User: The target is the bacterial flagellar secretion chaperone FliS.

Target sequence: MSTYGNYQNAYKKASVNTLDQTKLIIMLYDGAIKNASFAVEHMKSGQIEKVHDCLIKTKNIVTELMATLNMDRGGDIAKNLQSLYSYMFSQLIEANMNKKTEPVVIVIDLLKELRAAWTQINSKKKNDAKTQNTPEKGKMQNNQENAEKRISVRG

Starting minibinder sequence: MPERAREIIARALVRFLKEAGREGELEEFLREYRRLRAAGDTRSARRLLRRYLFKMIEYLISQ

In silico complex, binder last:
């Protein structure tokens, strides 16, 4: 068994998994928000089969988000995020059963607030990757190293 | 953002702060959230909730 590609692929896979997992989560939020928003529009236009389809897609994406939780490492704290997803799941079932927009709007609002937090985490991860060798120096040296980096890039 | 969604998030954040042993932050969160809610300042309340959601998620992924 040749290992030449396995070493390179393993390195890329580990790096991709770290950044791609946060990006994957954000993409799941975007998909859920998009489908939930379509469901609201279809409710307004009376397109009941499209409402059903969009709510099922939204519910499945919330299930995928729950699957991203590491309950073993997060313990009781992970349960707090899981409870938000479980609430969304219940609201989507209620909305689909009763064809009501209010539970879907609540889910959209929850998803948007959580997505905003994940986007902020993704931005922090990108910044940390750029300055990974200076985490304890970020307060004082952040200004100094940023200026140094700008000069080096120009040079 | 409906008040019900804010209350659901706030409850999850209170549990997080208690379980993480962050009593000082819990007291500050409750004081600020209650003040903003009483003032009807929903925009600031939403911003407060986002700030603490970031802390909760950051904590979870750092484990």
């Amino acid at each position: 068994m040749s290992t030449y590609g396995n070493y390179q692929n393993a390195y890329k896979k580990a790096s991709v998994n770290t950044l791609d997992q946060t990006k994957l989560i954000i993409m799941l939020y975007d998909g859920a928000i998009k489908n939930a928003s379509f469901a609201v529009e279809h409710m307004k236009s009376g397109q009941i089969e499209k409402v059903h389809d969009c709510l099922i897609k939204t519910k499945n994406i919330v299930t995928e988000l729950m699957a991203t939780l590491n309950m073993d490492r997060g313990g009781d704290i992970a349960k707090n995020l899981q409870s938000l997803y479980s609430y969304m799941f219940s609201q989507l079932i209620e909305a689909n059963m009763n064809k009501k927009t209010e539970p879907v709007v609540i889910v959209i609002d929850l998803l948007k607030e959580l997505r905003a937090a994940w986007t902020q985490i993704n931005s922090k991860k990108k910044n940390d990757a750029k300055t990974q060798n200076t985490p304890e120096k970020g307060k004082m040296q952040n200004n100094q190293e940023n200026a140094e980096k700008r000069i080096s890039v120009r040079g | 953002m409906p008040e019900r969604a804010r209350e659901i998030i706030a409850r999850a954040l209170v549990r997080f702060l208690k379980e993480a042993g962050r009593e000082g932050e819990l007291e500050e969160f409750l004081r600020e959230y209650r003040r903003l809610r009483a003032a009807g300042d929903t925009r600031s309340a939403r911003r407060l909730l986002r700030r603490y959601l970031f802390k909760m998620i950051e904590y979870l992924i750092s484990q």

Expert: Every structure and binding outcome here is a prediction from computed models of the complex, not a measurement.

User: Binder R46, in helix 3, lies against target E113 and forms a salt bridge with it. Classify the effect of R46A on binding as increased, decreased or unchanged.

Expert: Sharply decreased, by prediction. The mutant has no reliable placement on the target. Alanine lacks both the reach and the positive charge to pair with E113, which suggests that this salt bridge helps anchor the helix.

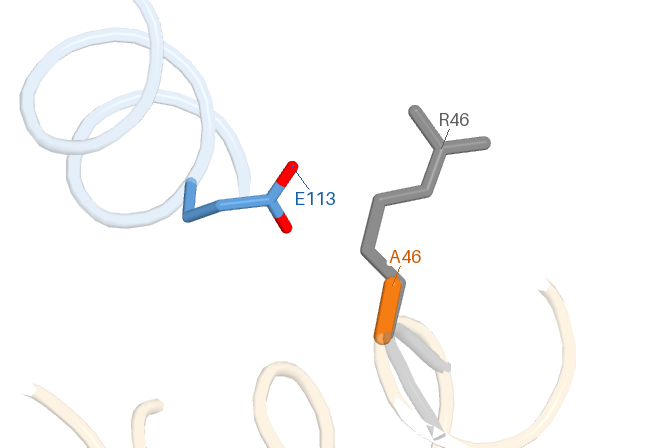
R46A laid onto the baseline pose near target E113, with the old side chain gray, the new one orange and the target's residues blue. In every panel, a dashed line is a polar contact in that particular model; some don't hold up in repeat predictions, and the text doesn't count them.

User: Binder E58, further along helix 3, makes a salt bridge with target K124. If E58I were made, would binding suffer?

Expert: Yes, predicted binding would suffer. Isoleucine rests against target I121 and leaves K124 behind. The new hydrophobic contact apparently does not make up for that loss.

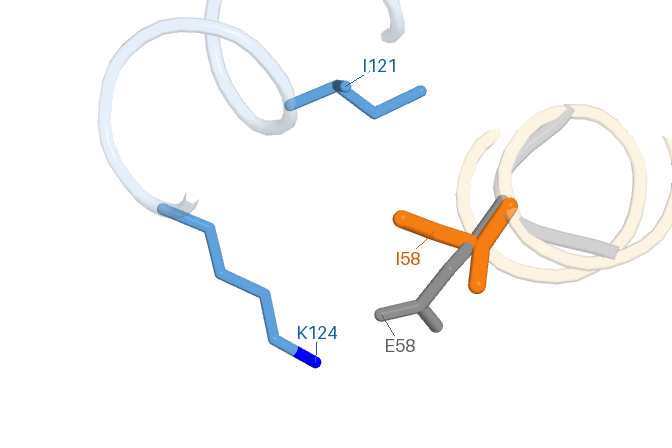
E58I with target I121 and K124.

User: Binder I8, in helix 1, sits against target Y87. Assess whether I8Q damages binding.

Expert: It doesn't; predicted binding improves, and this mutant becomes the baseline. Glutamine still lies against Y87, while binder R4 loses its hydrogen bond to that tyrosine. A polar amide may suit the edge of the interface, but the contacts don't explain the gain.

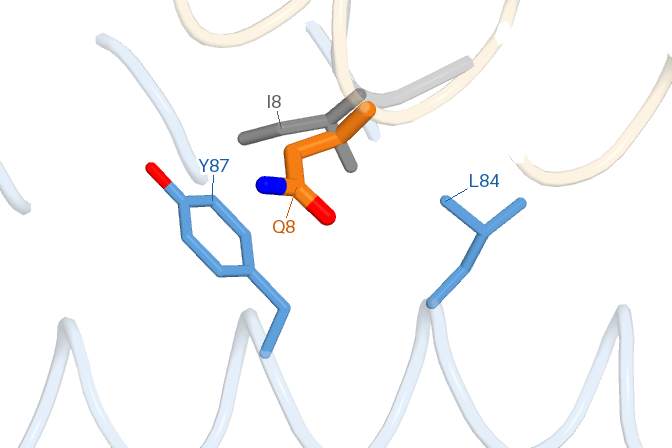
I8Q with target L84 and Y87.

User: In this baseline, binder R4 pairs with target E102 and touches I106, while binder A12 meets target L84. How would you classify R4I/A12Y?

Expert: Predicted binding is greatly decreased, and no convincing complex emerges. Isoleucine cannot form the salt bridge, and tyrosine may be too bulky where helix 1 runs close to L84. Either mutation or both could be responsible.

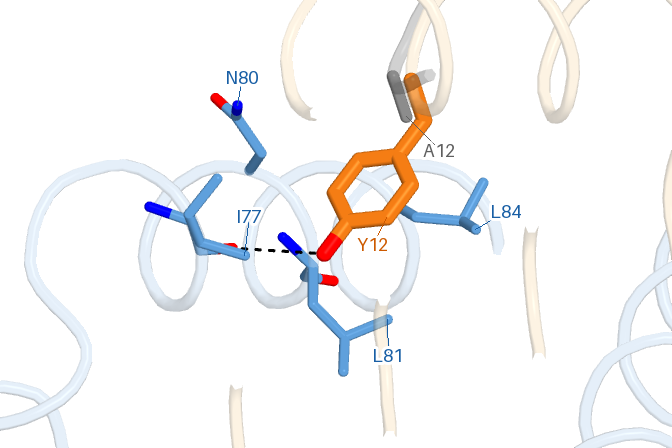
A12Y with target I77, N80, L81 and L84.

User: Binder A5, also in helix 1, nestles against target L110. Would binding suffer with A5S?

Expert: No, it is expected to hold steady, and the baseline stays. Serine keeps the L110 contact and adds a hydrogen bond to the backbone of target I106. That bond may only repay the cost of taking a hydroxyl out of water.

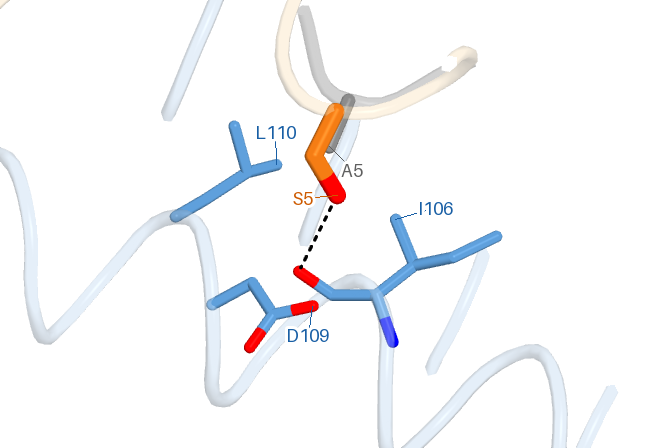
A5S with target I106, D109 and L110.

User: Binder L53, in the middle of helix 3, contacts target E113 and L114. Does L53P damage binding?

Expert: It does; predicted binding suffers severely, and the binder's position becomes uncertain. Proline removes leucine's hydrophobic reach and cannot donate a backbone hydrogen bond, so it probably distorts the helix as well.

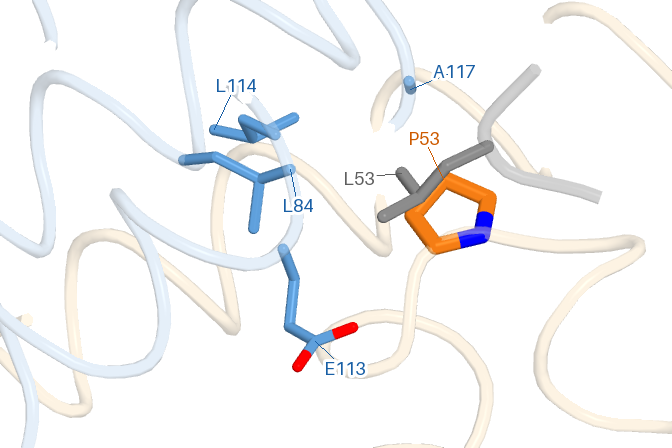
L53P laid onto the baseline pose, with target L84, E113, L114 and A117.

User: Binder F16, in helix 1, rests on target I77. Is binding increased, decreased or unchanged by F16H?

Expert: Strongly decreased in the prediction, with no dependable binding arrangement. Histidine keeps a ring, but a smaller and more polar one, which probably covers the hydrophobic I77 poorly.

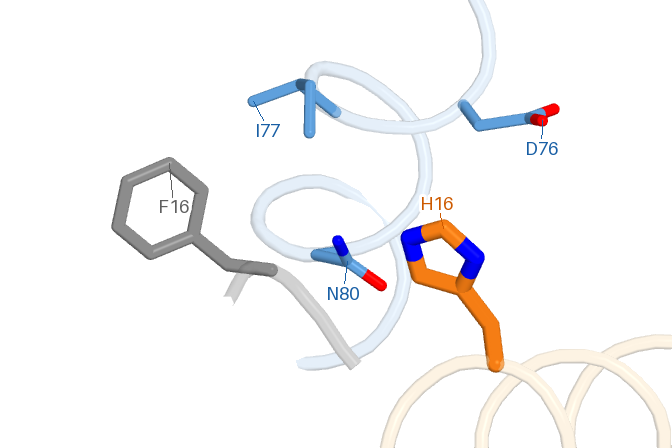
F16H laid onto the baseline pose, with target D76, I77 and N80.

User: Binder M56, in helix 3, touches target L81. If it became asparagine, M56N, would binding suffer?

Expert: Yes, computed binding would suffer badly, leaving the docking in doubt. A short polar amide is likely a poor substitute for a flexible, greasy chain beside leucine. Asparagine also tends to destabilize helices.

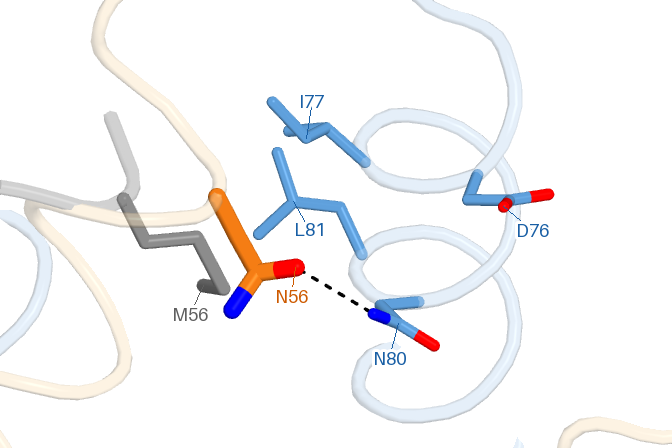
M56N with target D76, I77, N80 and L81.

User: Return to binder F16 and its contact with target I77. Assess whether F16L harms binding.

Expert: It does; predicted binding falls steeply, again without a trustworthy placement. Since leucine is hydrophobic too, that property alone seems insufficient. Together with the histidine result, this suggests a need for phenylalanine's broad, nonpolar ring.

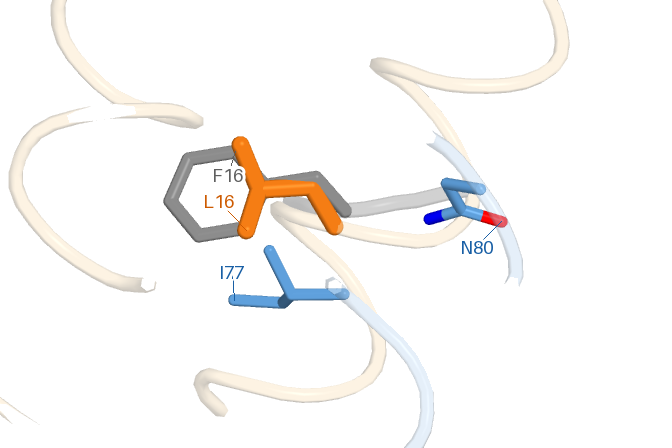
F16L with target I77 and N80.

User: Binder E19, in helix 1, hydrogen bonds to target N80 and lies against target D76, which is also negative. Classify the effect of E19D.

Expert: Predicted binding is essentially unchanged, so the baseline stands. The shorter aspartate no longer presses against D76, but keeps the N80 bond. Its charge remains near D76, so any repulsion presumably persists.

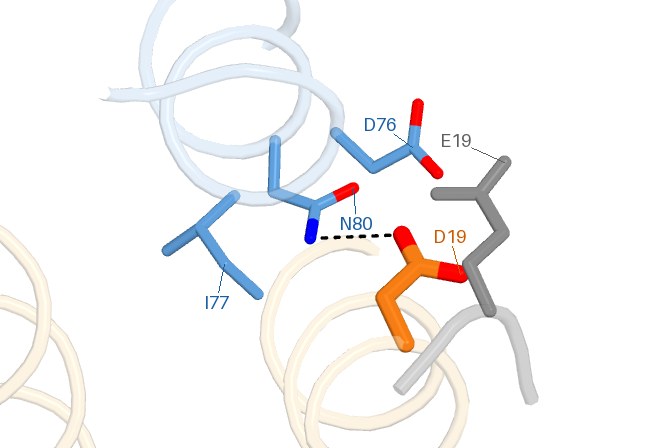
E19D with target D76, I77 and N80.

User: Binder R15, one turn earlier, hydrogen bonds to target N80 and S83. Would R15Q weaken binding?

Expert: No, modelled binding would stay about level, and the baseline is kept. Glutamine loses both bonds and only grazes N80. Those bonds seem to add little, perhaps because water can satisfy the same groups.

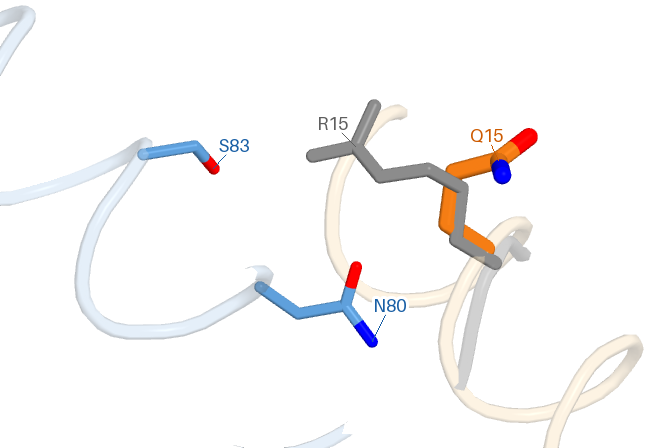
R15Q with target N80 and S83.

User: In the current baseline, binder E58 touches target I121 as well as pairing with K124. Assess whether E58M damages binding.

Expert: It does; predicted binding suffers heavily. Methionine lies along both I121 and K124, and binder R4 regains its hydrogen bond to target Y87. Losing the charge pair may contribute, as with isoleucine, but the contacts don't account for so large a drop.

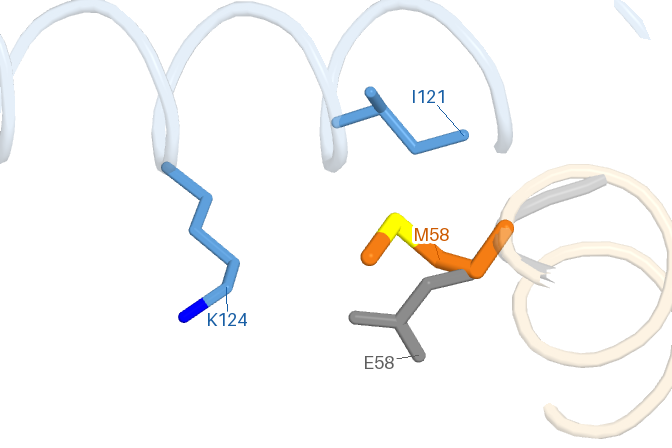
E58M with target I121 and K124.

User: Binder A12 meets target L84, and binder L53 meets target E113 and L114. What does A12V/L53A do to binding?

Expert: It is predicted to decrease greatly. Valine touches target N80 as well as L84, while alanine gives up both of leucine's contacts and just brushes target A117. A gap at position 53 would fit the proline result, but crowding at position 12 is also possible, and this mutant cannot separate them.

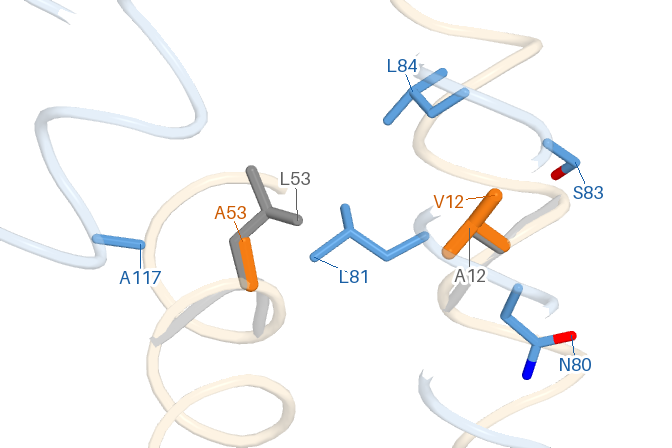
A12V/L53A, with the old binder laid onto the new pose, beside target N80, L81, S83, L84 and A117.

User: Binder E19 still bonds to target N80 beside the negative D76. If E19Q were made, would binding suffer?

Expert: No, predicted binding would actually improve, and E19Q joins I8Q in the baseline. Glutamine keeps the N80 bond and rests against target D76 and I77. Aspartate kept the charge and gained nothing, so relief of repulsion is the likely reason.

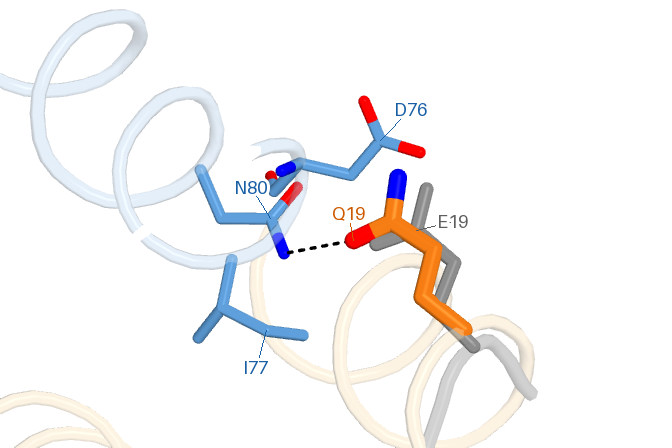
E19Q with target D76, I77 and N80.

User: Binder Q8 lies against target Y87. Is Q8R damaging to binding?

Expert: It is; binding is predicted to suffer, so glutamine stays. Arginine touches target L84 in addition to Y87, but placing a long, charged side chain beside leucine may cost more than the added contact returns.

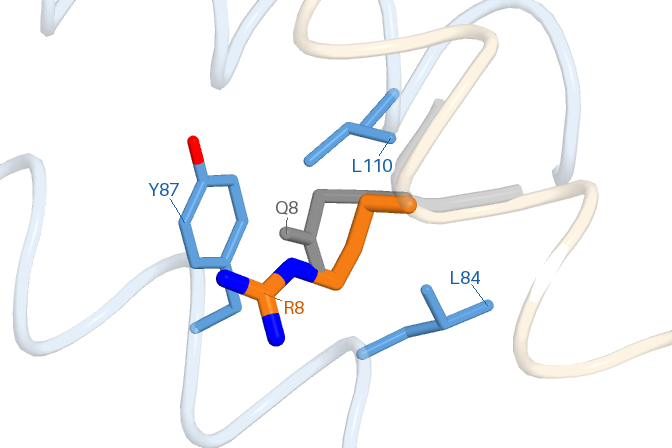
Q8R with target L84, Y87 and L110.

User: Binder P2, in the N-terminal loop, touches target I106 and D109. Binder I57, in helix 3, contacts target W118 and I121. Classify the effect of P2S/I57L.

Expert: Increased, according to the prediction, and both mutations enter the baseline. Serine hydrogen bonds to D109 through its side chain and its backbone, which has the NH that proline lacks. Leucine keeps W118 and I121, adds target A117, and generally suits a helix better than isoleucine. Either could be behind the gain, since neither appears alone.

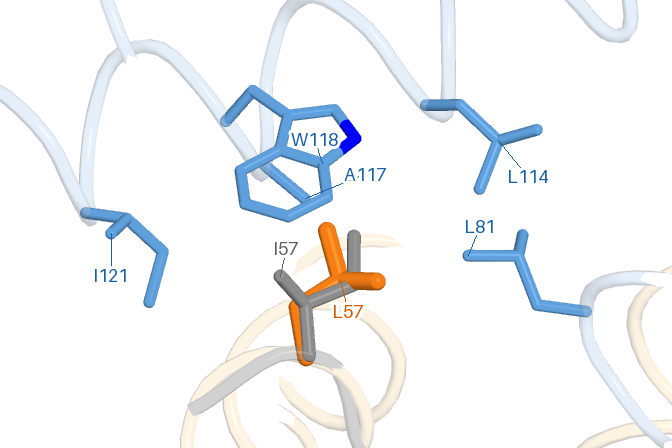
I57L with target L81, L114, A117, W118 and I121.

User: Binder R6, in helix 1, has no lasting contact with the target. Would binding suffer with R6H?

Expert: No, it is predicted to hold steady, and the baseline remains. Histidine makes no consistent contact either, so the target probably senses little of the change.

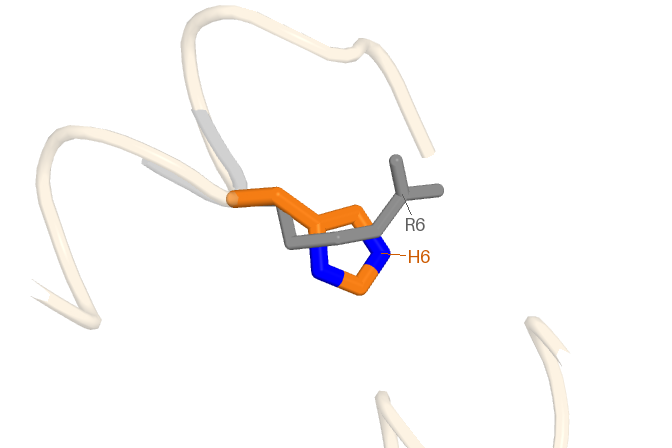
R6H, with no target residue near enough to be drawn.

User: Binder E58 still touches target I121 and pairs with K124. Assess whether E58F damages binding.

Expert: It doesn't; predicted binding is stable, and the baseline keeps glutamate. Phenylalanine lies against K124. Elsewhere, binder L57 picks up target L81, and binder I61 loses target I121.

The salt bridge is therefore not indispensable in these models. A flat ring along lysine's carbon chain may compensate where isoleucine and methionine do not, although those mutants come from earlier baselines.

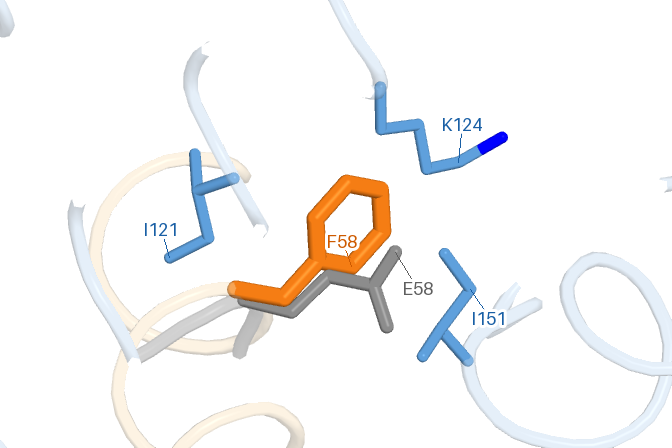
E58F with target I121, K124 and I151.

User: Which design comes out best, and what does this target want from a binder?

Expert: The best carries P2S/I8Q/E19Q/I57L. It is predicted to bind far better than the starting design, with a confidently modelled interface.

Final sequence: MSERAREQIARALVRFLKQAGREGELEEFLREYRRLRAAGDTRSARRLLRRYLFKMLEYLISQ

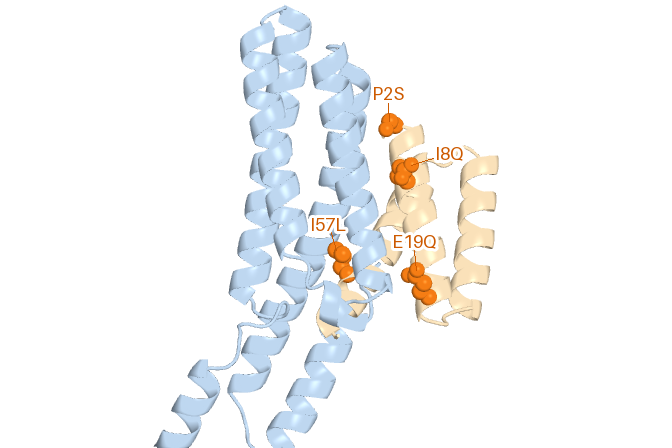
The final complex, with the target pale blue, the binder pale orange and the side chains that differ from the start as orange spheres.

The predictions favor a hydrophobic center shared by binder helices 1 and 3. They favor phenylalanine at binder position 16 against target I77, and leucine at 53 against target E113 and L114. Methionine is preferred to asparagine at 56, although its contact with target L81 is absent from the final model. Binder L57 covers target A117, W118 and I121, though its benefit is seen only together with S2, which bonds to target D109.

Around that center, they favor arginine at binder position 46 to pair with target E113, and neutral glutamines at 8, beside target Y87, and at 19, beside target D76 and N80. At 58, glutamate or phenylalanine suits target K124. Binder positions 5, 6 and 15 tolerate the replacements tried, and a hydrogen bond gained at 5 or lost at 15 makes little difference.

The predictions argue against proline within helix 3, smaller or more polar residues at 16 and 56, a negative charge at 19, arginine at 8, and isoleucine or methionine at 58. Alanine remains the safer choice at 12, though larger residues there appear only alongside other mutations.